Interviewer: We start with an antibody Fv against a CUB domain of human cubilin.

Target: CGGVFNFSSGIITSPAYSYADYPNDMHCLYTITVSDDKVIELKFSDFDVVPSTSCSHDYLAIYDGANTSDPLLGKFCGSKRPPNVKSSNNSMLLVFKTDSFQTAKGWKMSFRQT

Starting design: VH: QVQLQESGPGLVKPSETLSLTCTVSGFSIDNYDWHWVRQAPGKGLEWLGVINDEGVTMYNTPFTSRLTISVDTSKNQFSLKLSSVTAADTAVYYCARNDEGALAHWGQGTLVTVSS VL: EIVLTQSPDFQSVTPKEKVTITCRASQSILKDLHWYQQKPDQSPKLLIKHATTLESGIPSRFSGSGSGTDFTLTINSLEAEDAATYYCQQFYTPLLTFGQGTKLEIK

The two are predicted to dock like this:
């Protein structure tokens, strides 16, 4: 799962999104890199990740840069679509983590450089 | 009940731009992802790209510099332009709708020949 | 990029026989594998979605199996109308790919 996305735009979903709940025990890393002079904007069309206190179990985390040491732009769980997310530079890292218990539909999002 | 129909010139000169339109009927273009696929004579299926109803595109790597896919929701249409064509771009071009990762609805296809 | 490799490229088959076609993905795609039939001068037709789910209107002699990297399309008791080229397709990654195709001909 996960991948490296060196494109000006794209459409990404969680694993199994189109036909089943996302699997347990996933650790998926999505790296997005756009043109050097551009930033990245994400938009979610669907989002359903098992809720937990502080999204401590299943979550989608979004970082402003290619590493988890870069600033966290947001950490999301639950069934409410996240707001649009915008990077400060030309790269972004998404981390989708799921535990061994309970699953949900997952998520679908698009990105574009701006 | 969903119907897709490709239209455009069947003959294009080398170095010019191939331009096709897919007209969708029986269903709204909104809330779906729409694909272009081609097939050179005697060859396999080759994915070109996808567009969502908001105009976000993803292109197959070999085509990123020459391919433009666009959508016009008011006309329930999406379109393909492929610039700087050569004889290698001669193919049957299909439009298709994505249903849960699969391409369940296809147009009938249109042959485009690149020849002087 | 996910490469889908089909086997065999070509098979001459006899009616009523059981036929199997395989598709191998270069990395795990879970069950995001779909099968198409294409007859000469026709558009591809979806047969199986998500590895195992038979599309509405497709004869029950068609079935799919597998997950991860290894997938199989099976035709139980082949009919003459099943002579066609068959493709597998994935969209697990945003770069959609097809297998190279498997052509079945009737002996």
């Amino acid at each position: 799962c996960g991948g490296v996305f060196n494109f000006s735009s794209g459409i990404i979903t969680s694993p199994a999104y189109s036909y089943a709940d996302y699997p347990n025990d996933m650790h998926c890393l999505y790296t997005i890199t756009v043109s050097d002079d551009k930033v990245i904007e994400l938009k979610f069309s669907d989002f359903d990740v098992v809720p937990s206190t502080s999204c401590s179990h299943d979550y989608l985390a979004i970082y402003d840069g290619a590493n988890t040491s870069d600033p966290l732009l947001g950490k999301f769980c639950g069934s409410k679509r996240p707001p649009n997310v915008k990077s400060s530079n030309n790269s972004m890292l998404l981390v989708f983590k799921t535990d061994s218990f309970q699953t949900a539909k997952g998520w679908k999002m698009s990105f574009r450089q701006t | 009940q969903v119907q897709l129909q490709e239209s455009g010139p069947g003959l294009v000169k080398p170095s010019e731009t191939l331009s096709l339109t897919c007209t969708v009927s029986g269903f709204s273009i909104d809330n779906y992802d729409w694909h272009w696929v081609r097939q050179a004579p005697g060859k396999g299926l080759e994915w070109l790209g996808v567009i969502n109803d908001e105009g976000v595109t993803m292109y197959n790597t070999p085509f990123t510099s020459r391919l433009t896919i666009s959508v016009d929701t008011s006309k329930n249409q999406f379109s393909l332009k492929l610039s700087s064509v050569t004889a290698a771009d001669t193919a049957v071009y299909y439009c298709a709708r994505n249903d849960e990762g699969a391409l369940a609805h296809w147009g009938q296809g249109t042959l485009v020949t690149v020849s002087s | 990029e996910i490469v889908l490799t089909q086997s065999p490229d070509f098979q001459s088959v006899t009616p009523k026989e059981k036929v199997t076609i395989t598709c191998r993905a270069s990395q795990s795609i879970l069950k995001d594998l779909h099968w198409y039939q294409q007859k000469p001068d026709q558009s591809p037709k979806l047969l199986i979605k998500h590895a195992t789910t038979l599309e509405s209107g497709i004869p029950s002699r068609f079935s799919g199996s597998g997950s991860g990297t290894d997938f199989t399309l099976t035709i139980n008791s082949l009919e003459a109308e099943d002579a066609a080229t068959y493709y597998c397709q994935q969209f697990y990654t945003p770069l959609l790919t097809f297998g190279q195709g498997t052509k079945l001909e009737i002996k």

With each chain numbered sequentially, how does the antibody sit?

Designer: All structures and binding outcomes here are computed, not measured. The heavy chain covers the target strand from Ser9 to Ile11 and forms salt bridges with target Lys43 and Lys108. The light chain meets target Cys1, Phe5, Phe7, Ile11 and Tyr19. This design is our template until a better one replaces it.

Interviewer: Heavy-chain Val56 rests against target Gly10 and Ser110. If I introduce Val56 to Glu, does binding go down?

Designer: Yes, predicted binding drops sharply, and no reliable pose emerges. A charge probably sits badly against these strands.

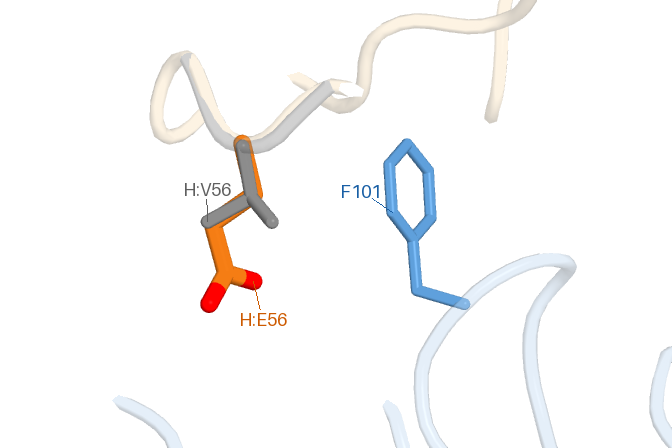
Heavy-chain Val56 to Glu near target Phe101, with the old binder laid onto the new pose (old side chain gray, new orange, target blue). Only one of the repeated predictions is pictured each time, with dashes for its possible hydrogen bonds; the text goes by what most predictions agree on, which may be fewer bonds.

Interviewer: Light-chain Pro94 touches target Phe5 and Ile11. Does Pro94 to Leu hold on any differently?

Designer: Not really, by prediction. Leucine keeps target Phe5 and trades Ile11 for Ile12, apparently an even exchange.

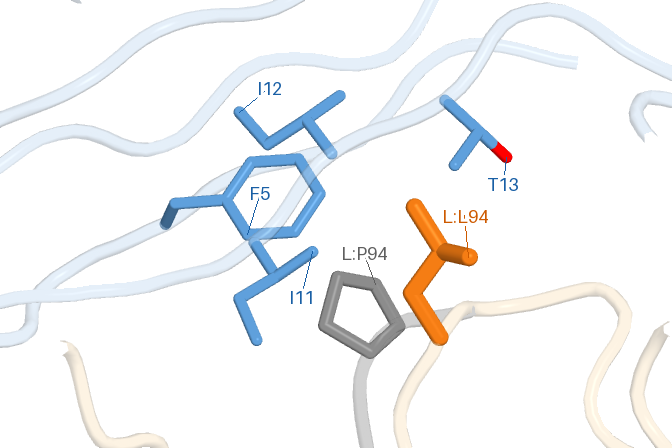
Light-chain Pro94 to Leu, with target Phe5, Ile11, Ile12 and Thr13.

Interviewer: Light-chain Asp32 lies against target Tyr19. Would Asp32 to Trp bind better or worse than the template?

Designer: Far worse, as modelled. The complex has no dependable pose, perhaps because the bulky indole cannot fit beside that loop.

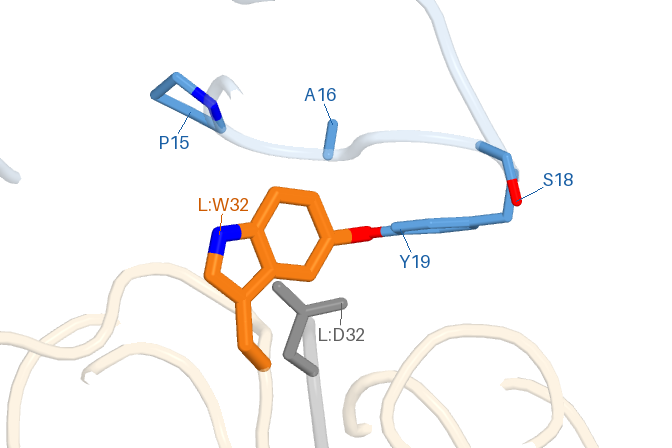
Light-chain Asp32 to Trp, with target Pro15, Ala16, Ser18 and Tyr19.

Interviewer: Heavy-chain Glu100 touches target Ser18 and hydrogen-bonds to it through its backbone. True or false: Glu100 to Leu boosts affinity.

Designer: False; predicted affinity stays level. Leucine keeps both contacts, so they seem not to need the acid.

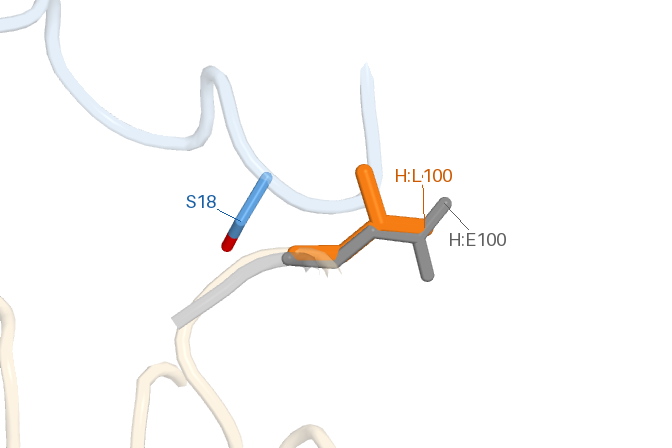
Heavy-chain Glu100 to Leu, with target Ser18.

Interviewer: Heavy-chain Asn98 has no consistent contact with the target. Would Asn98 to Glu bind less well?

Designer: No, it is expected to bind about as well. Glutamate makes no lasting contact either, which likely explains it.

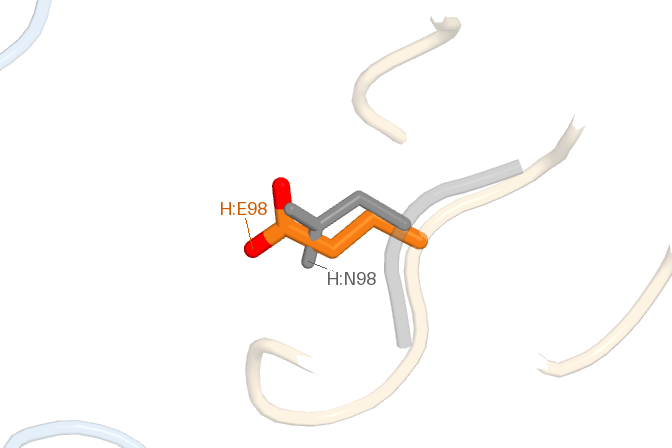
Heavy-chain Asn98 to Glu, with no target residue close enough to draw.

Interviewer: Light-chain His50 leans on target Tyr19. With His50 to Phe, does binding go down?

Designer: Yes, computed binding falls steeply. Yet phenylalanine still meets target Tyr19, and the heavy chain gains contacts, so the contacts don't explain the loss.

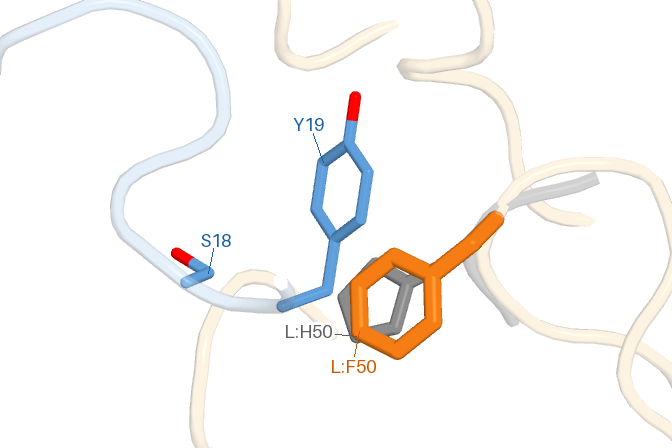
Light-chain His50 to Phe, with target Ser18 and Tyr19.

Interviewer: Back to heavy-chain Glu100, against target Ser18. Does Glu100 to Asp change the hold?

Designer: Not really; the prediction is much the same. The shorter side chain only grazes target Ser18 and Tyr19, suggesting close packing here contributes little.

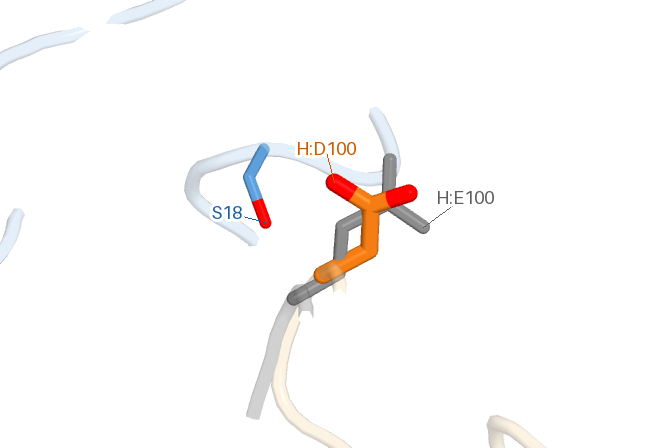
Heavy-chain Glu100 to Asp, with target Ser18.

Interviewer: Light-chain Tyr92 touches target Cys1 and hydrogen-bonds to its backbone. Is Tyr92 to Met better or worse?

Designer: Neither; modelled binding is about equal. Methionine loses those contacts, but neighbouring light-chain Thr93 gains packing and a hydrogen bond with target Ile11, which may compensate.

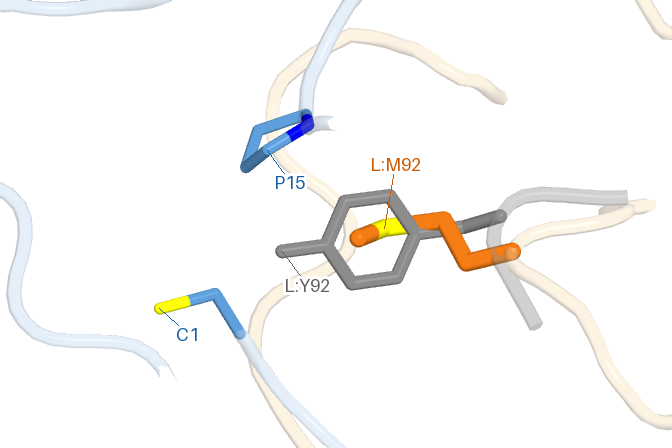
Light-chain Tyr92 to Met, with target Cys1 and Pro15.

Interviewer: Heavy-chain Met58 lies across target Phe7 and Gly10. True or false: Met58 to Ile raises affinity.

Designer: False; predicted affinity falls a long way, and the pose becomes uncertain. Both residues are hydrophobic, so shape is the likely cause: branched isoleucine may not fit where flexible methionine does.

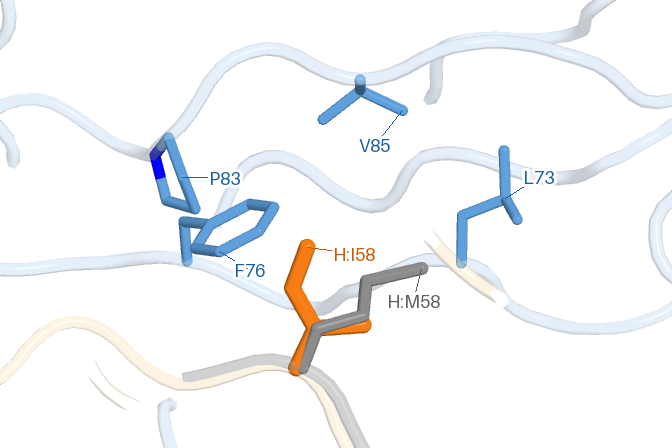
Heavy-chain Met58 to Ile, with the old binder laid onto the new pose, near target Leu73, Phe76, Pro83 and Val85.

Interviewer: The template still has light-chain Pro94 against target Phe5 and Ile11. Would Pro94 to Gln bind less well?

Designer: No, it is predicted to bind better. Glutamine touches target Ile11 and Thr13 and hydrogen-bonds to the latter. Neither proline nor leucine has a side chain able to do that, so the amide may be the advantage. This design becomes the template.

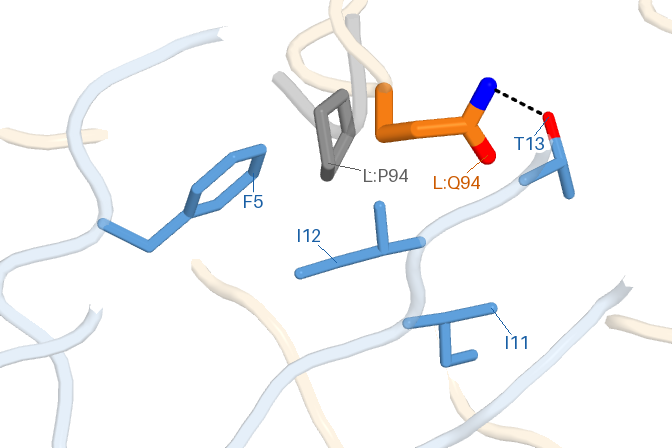
Light-chain Pro94 to Gln, with target Phe5, Ile11, Ile12 and Thr13.

Interviewer: Here heavy-chain Glu100 still rests on target Ser18. If we make the swap Glu100 to Lys, does the hold change?

Designer: Yes, it loses hold in the prediction. Lysine keeps that contact and adds a backbone hydrogen bond, so the contacts give no reason. Since leucine and aspartate are tolerated in the earlier template, positive charge may be the trouble. Glutamate stays.

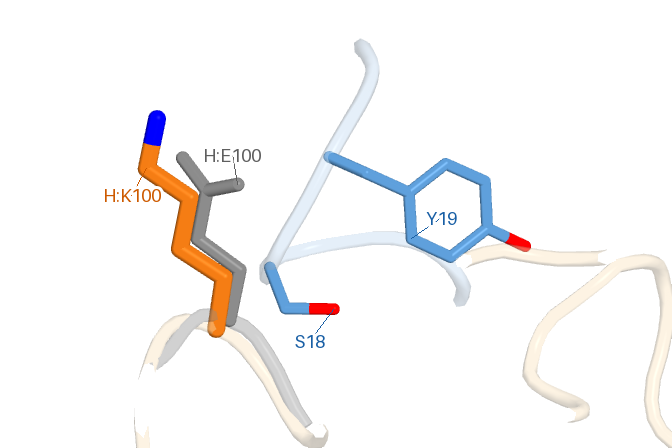
Heavy-chain Glu100 to Lys, with target Ser18 and Tyr19.

Interviewer: Heavy-chain Asp33 forms a salt bridge with target Lys108. Would Asp33 to Glu bind better or worse?

Designer: Better than the template, as computed. Glutamate keeps the bridge and also reaches target Ile11, probably thanks to its extra methylene. The backbone of light-chain Lys31 gains a hydrogen bond to target Tyr19 too. The swap joins light-chain Gln94 in the template.

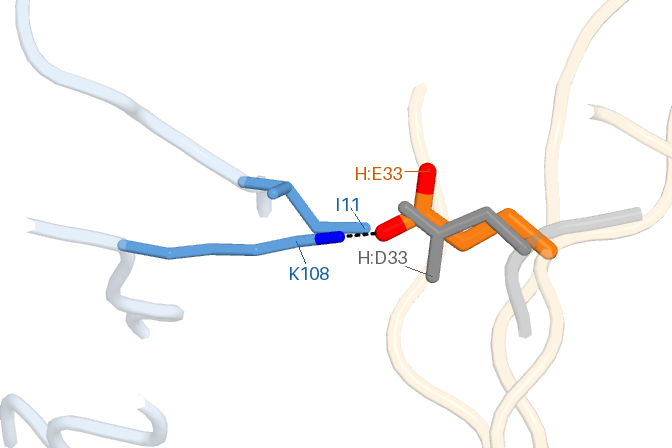
Heavy-chain Asp33 to Glu, with target Ile11 and Lys108.

Interviewer: Heavy-chain Thr57 hydrogen-bonds to target Ser9 through both backbone and side chain. True or false: Thr57 to Gln boosts affinity.

Designer: False; expected affinity is level. Glutamine preserves those bonds and seems to add nothing, so the template stands.

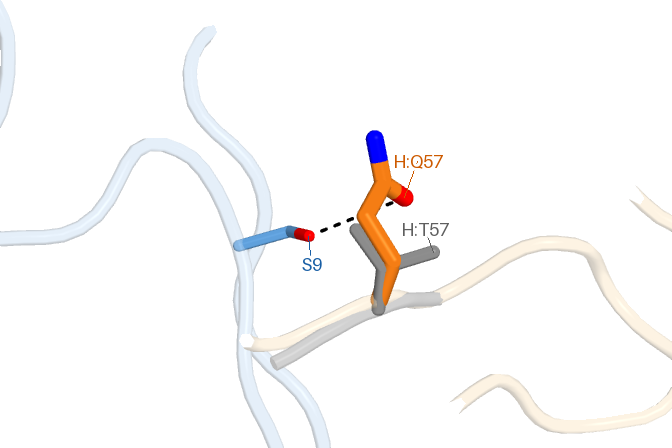
Heavy-chain Thr57 to Gln, with target Ser9.

Interviewer: At that same contact with target Ser9, would heavy-chain Thr57 to His bind less well?

Designer: No, predicted binding improves, and this becomes the template. Histidine keeps only the backbone bond, while light-chain Asp32 gains a hydrogen bond to target Tyr19. The antibody may settle differently, but the local contacts don't explain the gain.

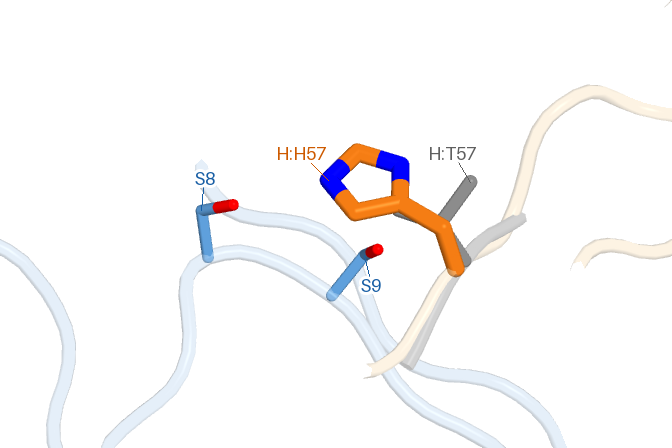
Heavy-chain Thr57 to His, with target Ser8 and Ser9.

Interviewer: Which design comes out best overall?

Designer: The one combining light-chain Pro94 to Gln with heavy-chain Asp33 to Glu and Thr57 to His. It is predicted to bind far better than the start, with a confidently modelled interface.

Its sequence: VH: QVQLQESGPGLVKPSETLSLTCTVSGFSIDNYEWHWVRQAPGKGLEWLGVINDEGVHMYNTPFTSRLTISVDTSKNQFSLKLSSVTAADTAVYYCARNDEGALAHWGQGTLVTVSS VL: EIVLTQSPDFQSVTPKEKVTITCRASQSILKDLHWYQQKPDQSPKLLIKHATTLESGIPSRFSGSGSGTDFTLTINSLEAEDAATYYCQQFYTQLLTFGQGTKLEIK

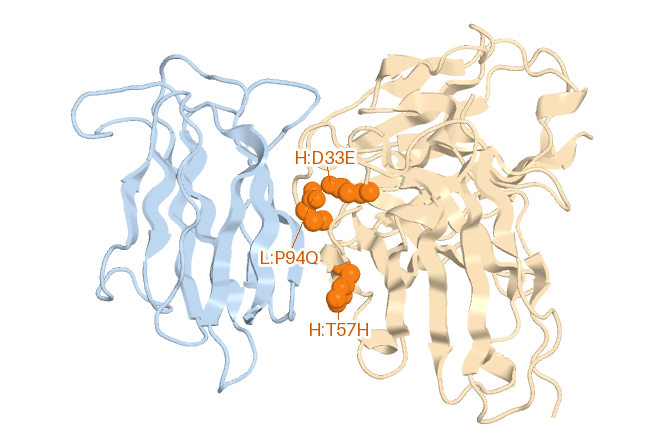
The whole final complex, with the target pale blue, the binder pale orange and the side chains that differ from the start as orange spheres.

Interviewer: What does this target want from a binder?

Designer: Along the target's strands, the predictions favor compact, nonpolar heavy-chain Val56 and flexible heavy-chain Met58, with His57 between them bonding through its backbone to target Ser9. They favor acids facing the target's lysines: heavy-chain Glu33 meets target Lys108 and Ile11, while heavy-chain Glu54, never varied, meets target Lys43.

Around target Tyr19, they favor keeping polar light-chain Asp32 and His50. At light-chain position 94 they prefer glutamine, although its bond to target Thr13 does not persist in the final model. Light-chain position 92 and heavy-chain positions 98 and 100 look more forgiving.

The predictions argue against glutamate at heavy-chain 56, isoleucine at heavy-chain 58, lysine at heavy-chain 100, tryptophan at light-chain 32 and phenylalanine at light-chain 50.